The target is a bacterial nucleoside deaminase: MRDAPPPCASRAPRDPSDPRELRGLRELREPVTDTRPSDIDLALLREAIALSQDARGRGRHPFAALVADRDGRVVSRKGNNSMPPGGDPTQHAELAAAADSVAHLGPAELAGATLYTSAEPCAMCTGAIYWCGIGRIVYALSETRLLELTGDDPQNPTFALPCREVIAHGQRRIEVLGPLLEDEAAAAHVGFWTRRSDASPA

The starting binder is a nanobody, numbered sequentially along its chain: QVQLVESGGGLVQVGGSLRLSCVVSGSISRIVSMGWYRQAPGKRREMVADIYSTGLTLYAGSVKGRFTISRDNAKKTSYLQMNNVKPEDTGVYYCRLGSFDDYWGQGTQVTVSS

Predicted structure:
């Protein structure tokens, strides 16, 4: 029997089990409900957005994430460090914040924690959030809208695989809220990314 | 360099009031959050209050209703108004500035006497 985080409007369950055992679907992923962000969610998401602007000011990709416990106390803040100097390609903001939070929170606390991120996490970062045991994701700028801003920039070769779909194939529930505050989040990306046509005159 | 300078600490009687200030100086491009932490003798440093760039605040349960945090973004200053203080509020109070790194002040002593 599976659990699945549904897409926003639907789900695509697979079930090899006996049909009669599915009448009350054990631990069924519910259809997306209208869950409104709390004041704390919006404040912390704006903090992540502000950090993404700071990352750009330091010459890094304009991404940032933070992890807060169930009471809203922030235990980790990280930016993107995927490029030289001092970085490696896996050091995305969400991965770094999730990994760091494990040093500060035990498993029960992580299950109640929320990761706030300036942009929708990619498949790698979603996997990191999953393995760290974090129970909730709140993201600002959608991957779709980010792609419109980055175009074909070789420094951002996205998977085009939504975090909700990654989670749907997992064995535990992760709540996802977003996109939110997209115009605010997009501001850090305006004029940052370079198209290949702009970079290769010839 | 970023420096945080706390002021306003000292001796206060039980039930009294005290106002702490923290001024940020030096080159920092963005202040996203400010907070106050405290450390009593023999205890770990604990969060007292945080204030986000939107003005939203969080408080430790032990101080909610008695303490108020505020910030003046133009002056790069945070304030902690401590009312109805208790002996348990005694400790060193540290200002914190939240960016990708945490920046801490040197601390200011608050002593609550009966």
């Amino acid at each position: 029997m599976r659990d699945a985080p549904p897409p926003c409007a639907s789900r695509a369950p697979r079930d090899p089990s006996d049909p009669r055992e599915l009448r009350g679907l054990r631990e069924l992923r519910e259809p997306v409900t209208d869950t409104r962000p709390s004041d704390i969610d919006l404040a912390l998401l704006r903090e992540a957005i502000a950090l993404s602007q700071d990352a750009r000011g330091r010459g890094r990709h304009p991404f940032a994430a933070l992890v807060a416990d169930r009471d809203g106390r922030v235990v980790s803040r990280k930016g993107n460090n995927s490029m030289p100097p001092g970085g490696d390609p896996t050091q995305h903001a969400e991965l770094a914040a999730a990994a760091d939070s494990v040093a500060h929170l035990g498993p029960a606390e992580l299950a109640g924690a929320t990761l706030y991120t300036s942009a929708e996490p990619c498949a790698m970062c979603t996997g990191a959030i999953y393995w760290c045991g974090i129970g909730r994701i709140v993201y600002a700028l959608s991957e779709t809208r980010l792609l419109e801003l980055t175009g074909d920039d070789p420094q951002n070769p996205t998977f085009a695989l939504p975090c909700r779909e990654v989670i749907a194939h997992g064995q535990r529930r992760i709540e996802v809220l977003g996109p939110l505050l997209e115009d605010e989040a997009a501001a850090a990306h305006v004029g940052f990314w370079t198209r290949r046509s702009d970079a290769s005159p010839a | 360099q970023v420096q945080l300078v706390e002021s306003g600490g000292g001796l206060v009687q039980v039930g009294g009031s005290l106002r702490l200030s923290c001024v940020v100086s030096g080159s920092i491009s963005r202040i996203v959050s400010m907070g106050w932490y405290r450390q009593a003798p023999g205890k770990r440093r604990e969060m007292v209050a945080d204030i986000y760039s939107t003005g939203l605040t969080l408080y430790a349960g032990s101080v909610k209703g008695r303490f108020t945090i505020s910030r003046d973004n133009a002056k790069k200053t945070s304030y902690l108004q401590m009312n109805n203080v208790k002996p348990e509020d005694t400790g060193v109070y540290y200002c914190r500035l939240g960016s990708f790194d945490d920046y801490w002040g040197q601390g200011t002593q608050v002593t609550v006497s009966s």

The site on the target combines a helical stretch, from Asp39 to Arg58, with a loop and strand running from Asp71 to Gly79. The binder's CDR1 and CDR2 loops lie mainly along the helix, while its CDR3 loop meets both helix and strand. Every structure and outcome described here is computed, and none is measured. Each step alters the best design so far, called the incumbent, and is judged against it.

The first step puts tyrosine in place of both Ser33 and Phe100 in the binder. Ser33 hydrogen-bonds to target Arg77, and Phe100 nestles among target Leu51, Asp54, Ala55, Ala64, Lys78 and Gly79. Computed against the incumbent, the pair is strongly negative for binding and is dropped. No reliable arrangement of the complex emerges. Either larger side chain could crowd its surroundings, but their effects cannot be separated.

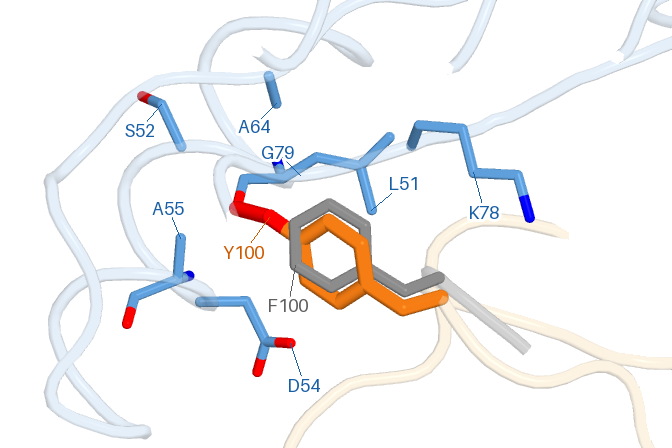
Tyrosine in place of Phe100, with the old side chain gray, the new one orange, and target residues, including Leu51, Ala55 and Ala64, blue. In every panel, a dashed line is a polar contact in that particular model; a bond that most other predictions lack is treated as absent in the text.

Next comes aspartate alone in place of binder Phe100, the CDR3 ring lodged between the target's helix and strand. Predicted binding strength seems far lower than for the incumbent, so phenylalanine stays. The variant cannot be placed with confidence. Aspartate probably fails to fill this largely nonpolar pocket, and it brings a negative charge close to target Asp54.

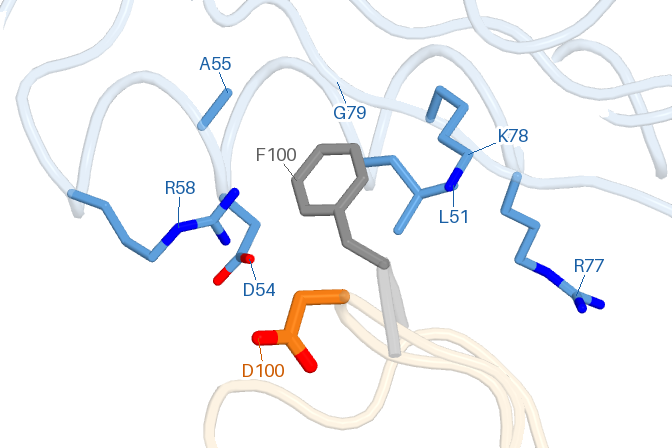
Aspartate in place of Phe100, near target Leu51, Asp54, Ala55 and Arg58.

The third step tries asparagine in place of Asp101 and alanine in place of Asp102, both in CDR3. Asp101 grazes target Arg58, and Asp102 forms a salt bridge with target Arg77. My guess from the modelling is that the pair greatly weakens binding, and it is set aside. The docking becomes uncertain. Removing negative charge near these arginines may cost attraction, though neither substitution is tested alone.

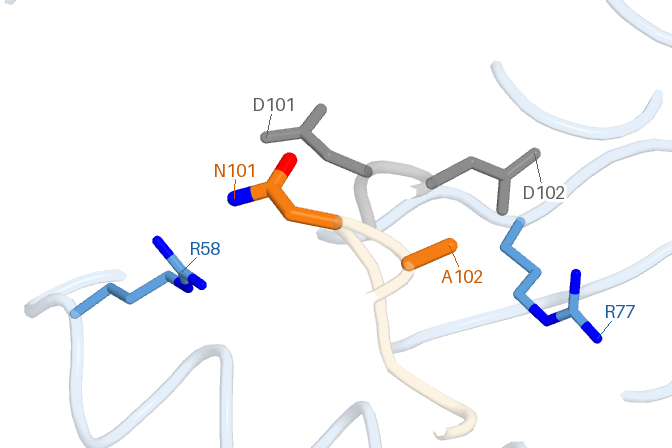
Asparagine in place of Asp101 and alanine in place of Asp102, with target Arg58 and Arg77.

The binder now receives isoleucine in place of Leu56 and glutamine in place of Gly98. Leu56, in CDR2, rests against target Asp39 and Ala43, while Gly98, in CDR3, just reaches target Arg77. The computed outcome is strongly negative for binding, and the incumbent stands. With no dependable model of the complex, contacts cannot show which substitution is responsible.

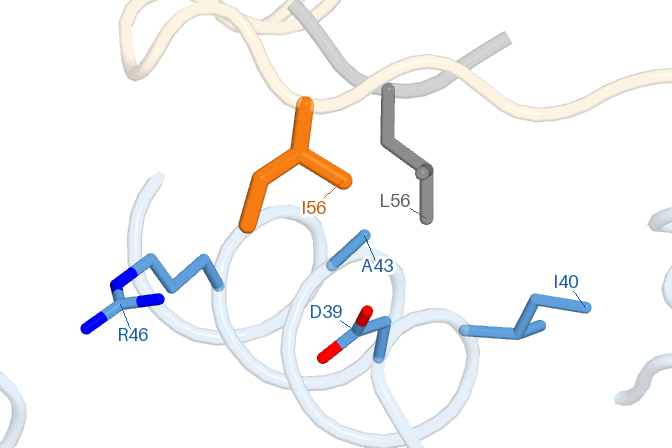
Isoleucine in place of Leu56, beside target Asp39, Ile40, Ala43 and Arg46.

The fifth step puts leucine in place of Tyr52 in CDR2. The tyrosine lies against target Ala43, Leu44 and Glu47 and hydrogen-bonds to the backbone of target Gly72. Modelled binding strength seems higher than for the incumbent, and leucine is carried forward.

Of those partners, Leu52 keeps only Glu47, but its neighbours adjust. Binder Ser53 now hydrogen-bonds to target Glu47 through both backbone and side chain, and binder Asp50 takes over from Asp102 in the salt bridge to target Arg77. The smaller side chain plausibly lets CDR2 settle against the helix, so a residue can lose contacts while its loop gains.

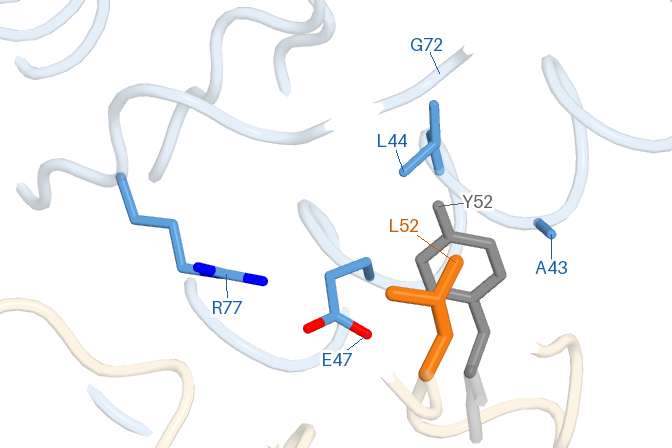
Leucine in place of Tyr52, with target Ala43, Leu44, Glu47, Gly72 and Arg77.

In CDR1, asparagine goes in place of Val32, which now only skims target Glu47, Ala50 and Leu51. My expectation from the prediction is that this greatly weakens binding, so valine remains. No trustworthy placement is found. Asparagine's amide may lack suitable partners here, but such light contacts do not explain so large a loss.

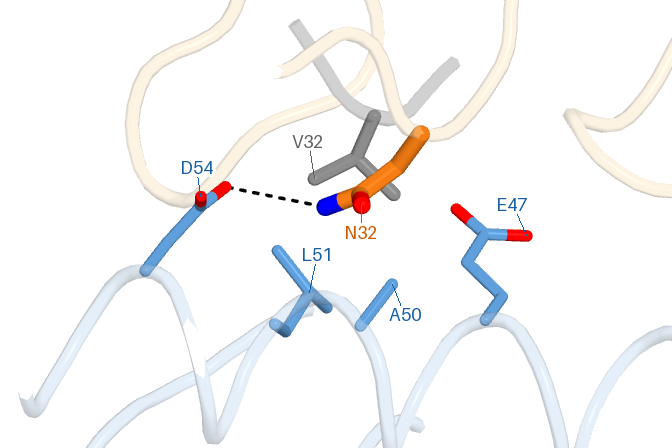
Asparagine in place of Val32, near target Glu47, Ala50, Leu51 and Asp54.

The seventh step gives the binder phenylalanine in place of Leu58 and tryptophan in place of Phe100. Leu58 brushes target Gly72, and Phe100 occupies its pocket, now also touching target Arg58. Computed against the incumbent, the combination is strongly negative for binding and is discarded. The binder's position is unresolved. Tryptophan may be too big for the pocket, although the ring at binder position 58 could also contribute.

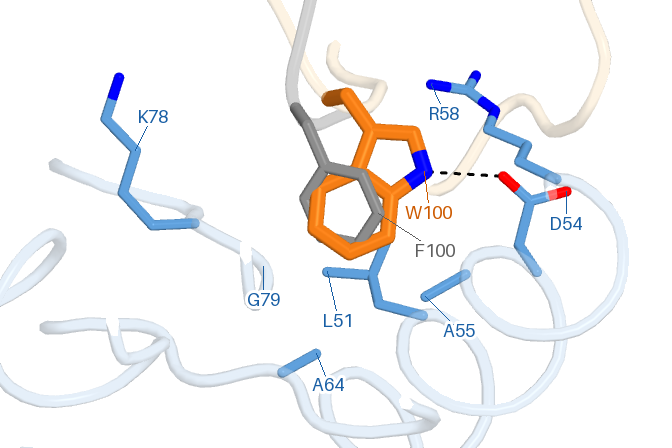
Tryptophan in place of Phe100, among target Leu51, Ala55, Arg58, Ala64 and Gly79.

Next, CDR2 takes glutamate in place of both Asp50 and Leu58. The first pairs with target Arg77, and the second lightly touches target Gly72. Predicted binding strength seems far lower than for the incumbent, and neither is kept. No convincing complex forms in the model. A longer acid might misalign the salt bridge, or an added charge might be repelled by target Asp71.

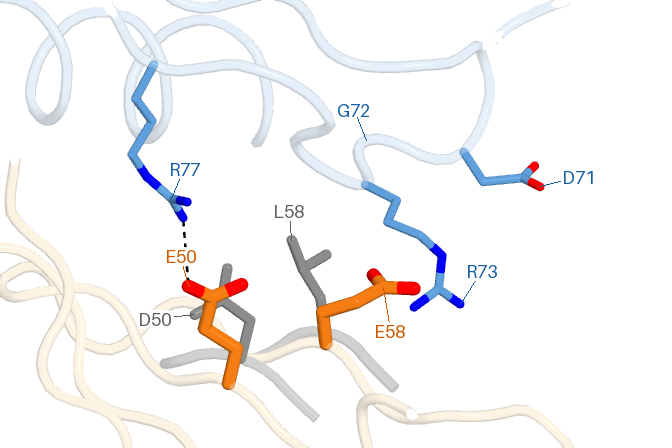
Glutamate in place of Asp50 and Leu58, with target Asp71, Gly72, Arg73 and Arg77.

The ninth step tries arginine in place of binder Phe100, whose ring contacts target Leu51, Ala55, Ala64 and their neighbours. My guess from the computation is that arginine greatly weakens binding, and the incumbent holds. Its contacts cannot be assigned reliably. Since both charges fare badly here, the pocket probably prefers a nonpolar occupant.

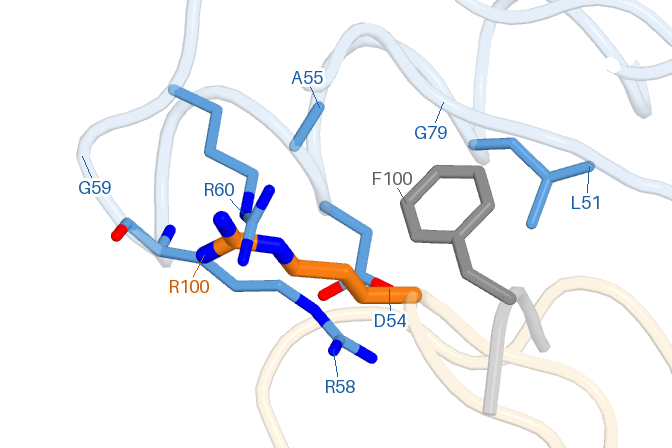
Arginine in place of Phe100, overlaid on the earlier design's pose, near target Leu51, Asp54, Ala55 and Arg58.

The binder then takes alanine in place of Ile31 and phenylalanine in place of Leu56. Ile31 has no consistent partner, and Leu56 leans on target Ala43. The computed outcome is positive for binding, and this variant becomes the incumbent.

Ala31 fits against target Ala50 and Leu51, while Phe56 covers target Asp39, Ile40 and Ala43. Binder Leu58 also reaches target Ile40, though binder Thr54 leaves target Arg46. A methyl group at one spot and a broad ring at another may match the helix's contour, but the credit belongs to the pair.

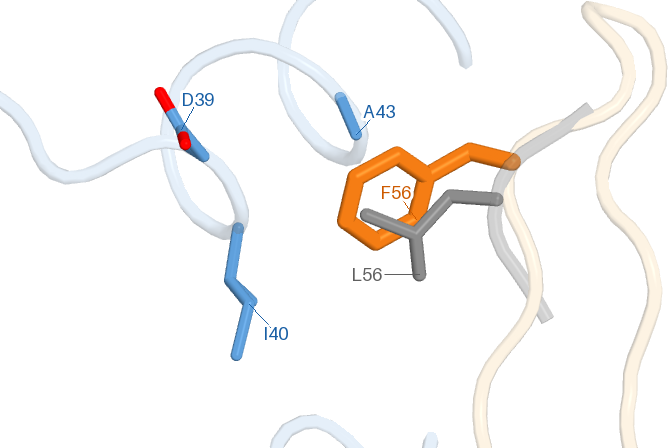
Phenylalanine in place of Leu56, beside target Asp39, Ile40 and Ala43.

The eleventh step puts histidine in place of binder Ala31, which sits on target Ala50 and Leu51, and aspartate in place of binder Gly98, which grazes target Arg77. Modelled binding strength seems lower than for the incumbent, so both are dropped.

His31 touches target Ala50, Gln53 and Asp54 and hydrogen-bonds to Gln53, but loses Leu51. Asp98 forms a salt bridge with target Arg77, while binder Asp50 loses its own and binder Arg96 no longer lies near that like charge. The new polar bonds may simply fail to repay what they displace.

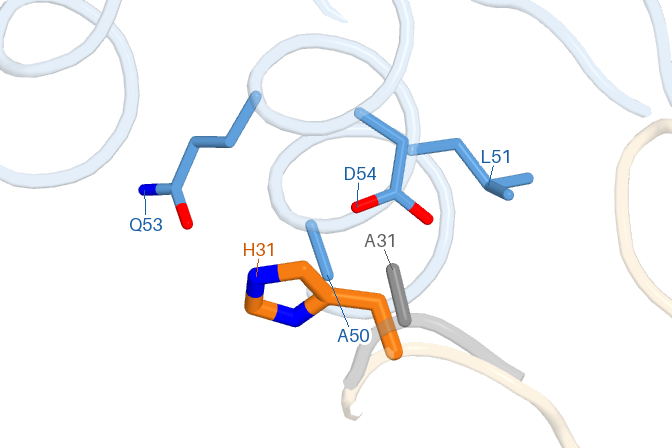
Histidine in place of Ala31, with target Ala50, Leu51, Gln53 and Asp54.

Now the binder gets serine in place of Ala31 and phenylalanine in place of Leu52. Ala31 meets target Ala50 and Leu51, and Leu52 by this point meets target Ala43, Leu44 and Glu47. My reading of the prediction is that the pair greatly weakens binding, and it is not retained.

Ser31 loses target Leu51, Phe52 loses target Ala43, and binder Asp50 parts from target Arg77. New hydrogen bonding from binder Ser33 to target Glu47, and contact between binder Thr54 and target Arg46, apparently do not compensate. Either substitution may spoil the fit along the helix.

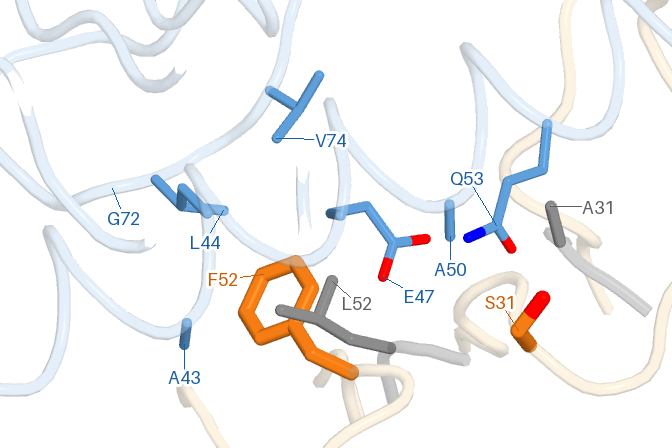
Serine in place of Ala31 and phenylalanine in place of Leu52, near target Ala43, Leu44, Glu47 and Ala50.

The thirteenth step puts valine in place of Ser99, a CDR3 residue in faint contact with target Leu51, Arg58 and Arg77. Computed against the incumbent, valine is strongly negative for binding, so serine stays. Val99 does settle against target Leu51, and the contacts leave the loss unexplained. Its branched side chain might distort the loop beside binder Phe100.

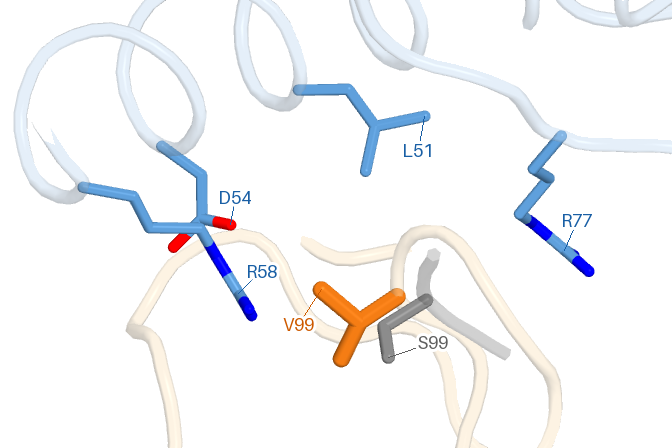
Valine in place of Ser99, with target Leu51, Asp54, Arg58 and Arg77.

Next is asparagine in place of binder Phe56, which spans target Asp39, Ile40 and Ala43. Predicted binding strength seems far lower than for the incumbent, and the ring is kept. Asn56 reaches only Ala43. Because this substitution comes alone, it suggests that broad nonpolar coverage matters at this end of the helix.

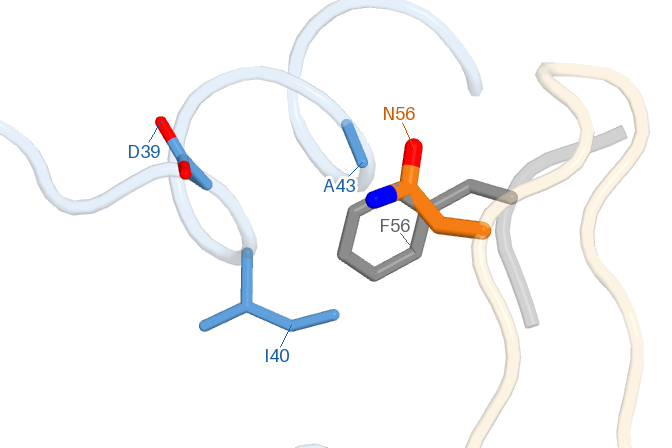
Asparagine in place of Phe56, beside target Asp39, Ile40 and Ala43.

The fifteenth step tries isoleucine in place of binder Val32, now in only marginal contact with target Glu47. My guess from the modelling is that binding is about unchanged, and the incumbent stays. Ile32 touches Glu47 just as lightly, so its extra carbon probably finds little to cover.

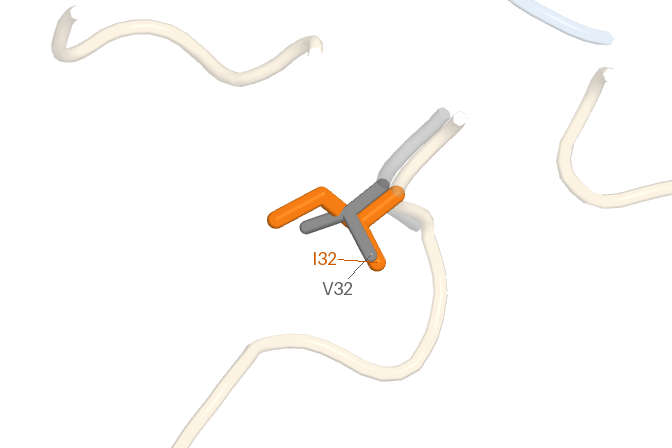
Isoleucine in place of Val32, with no target residue near enough to be drawn.

CDR3 then takes tryptophan in place of Gly98, which only brushes target Arg77. The computed outcome is positive for binding, and tryptophan joins the incumbent. Trp98 lies across target Val74, Val75, Ser76 and Arg77. That arginine loses its salt bridge with binder Asp50, but it is also no longer close to the like charge of binder Arg96. The large ring likely helps by covering surface that glycine cannot reach, perhaps aided by reduced repulsion.

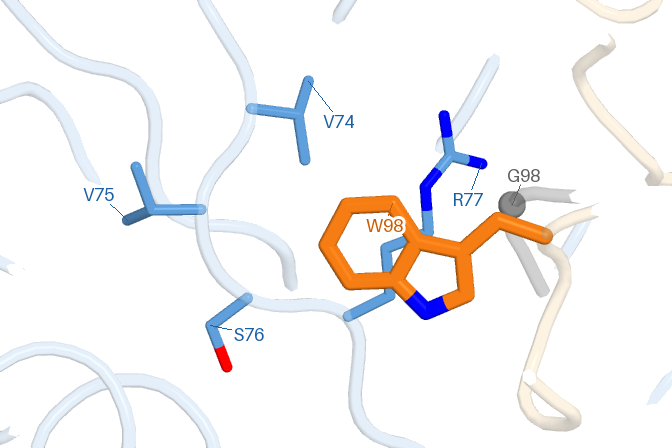
Tryptophan in place of Gly98, with target Val74, Val75, Ser76 and Arg77.

The seventeenth step gives the binder serine in place of Val32 and isoleucine in place of Leu58. Val32 skims target Glu47, and Leu58 skims target Asp71 and Gly72. Modelled binding strength seems higher than for the incumbent, and both are carried forward. Ser32 remains at the fringe of Glu47, whereas Ile58 sits more firmly on Gly72. A closer fit to the target loop could explain the gain, but an effect of serine on CDR1 cannot be excluded.

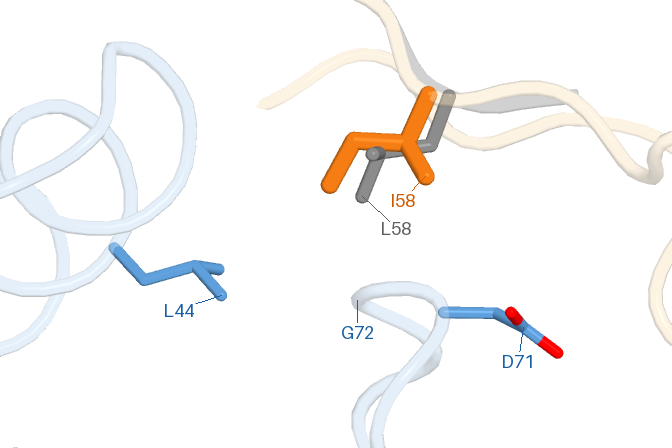
Isoleucine in place of Leu58, near target Leu44, Asp71 and Gly72.

Then come methionine in place of binder Ala31, which rests on target Ala50 and Leu51, and asparagine in place of binder Ile58, which rests on target Gly72. My expectation from the prediction is that the pair greatly weakens binding, and the incumbent stands.

Met31 finds no stable contact, while Asn58 hydrogen-bonds to the backbone of target Gly72 and touches target Arg73. Binder Arg30 gains target Ala50, and binder Ser33 bonds to target Glu47. However, binder Ser29, Leu52 and Phe56 lose target Asp54, Ala43 and Asp39, respectively. Such scattered changes suggest that the whole binder shifts, through either substitution or both.

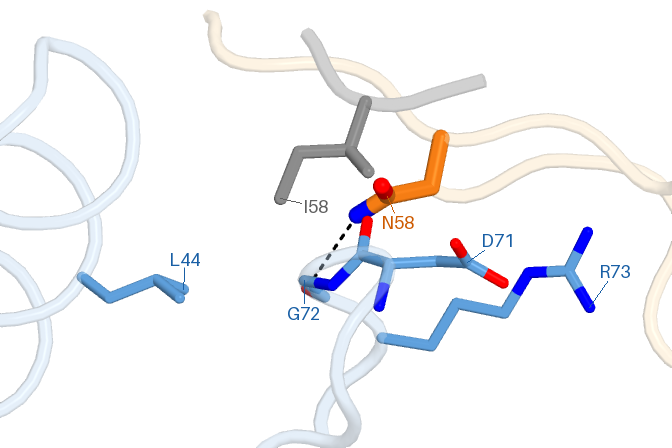
Asparagine in place of Ile58, with target Leu44, Asp71, Gly72 and Arg73.

The best design overall is: QVQLVESGGGLVQVGGSLRLSCVVSGSISRASSMGWYRQAPGKRREMVADILSTGFTIYAGSVKGRFTISRDNAKKTSYLQMNNVKPEDTGVYYCRLWSFDDYWGQGTQVTVSS

It differs from the start by carrying Ala31, Ser32, Leu52, Phe56, Ile58 and Trp98. It is predicted to bind far better, and its interface is modelled with confidence.

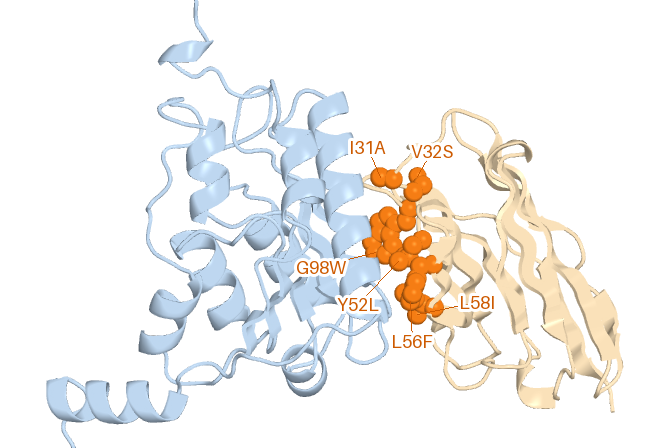
The whole final complex, with the target pale blue, the binder pale orange, and side chains that differ from the start as orange spheres.

Against this target, the predictions favor aromatic rings at specific binder positions: Phe100 in the pocket between helix and strand, Phe56 over target Asp39, Ile40 and Ala43, and Trp98 along target Val74 to Arg77, with a backbone hydrogen bond to that arginine. Elsewhere they favor smaller nonpolar side chains, with binder Leu52 and Ala31 on the helix and Ile58 on the loop, although the last two are tested only in pairs. Polar contacts complete the interface. Binder Ser29, Ser33 and Ser53 hydrogen-bond to target Asp54, Arg77 and Glu47, respectively, and binder Asp101 forms a salt bridge with target Arg58.

The predictions argue against a charge at binder position 100, asparagine at 32 or 56, and valine at 99. Paired substitutions warn less directly against enlarging Phe100, putting bulk at 31, returning a ring to 52, or removing both CDR3 aspartates. They favor preserving the close fit along the target's helix, even over gaining a new hydrogen bond or salt bridge.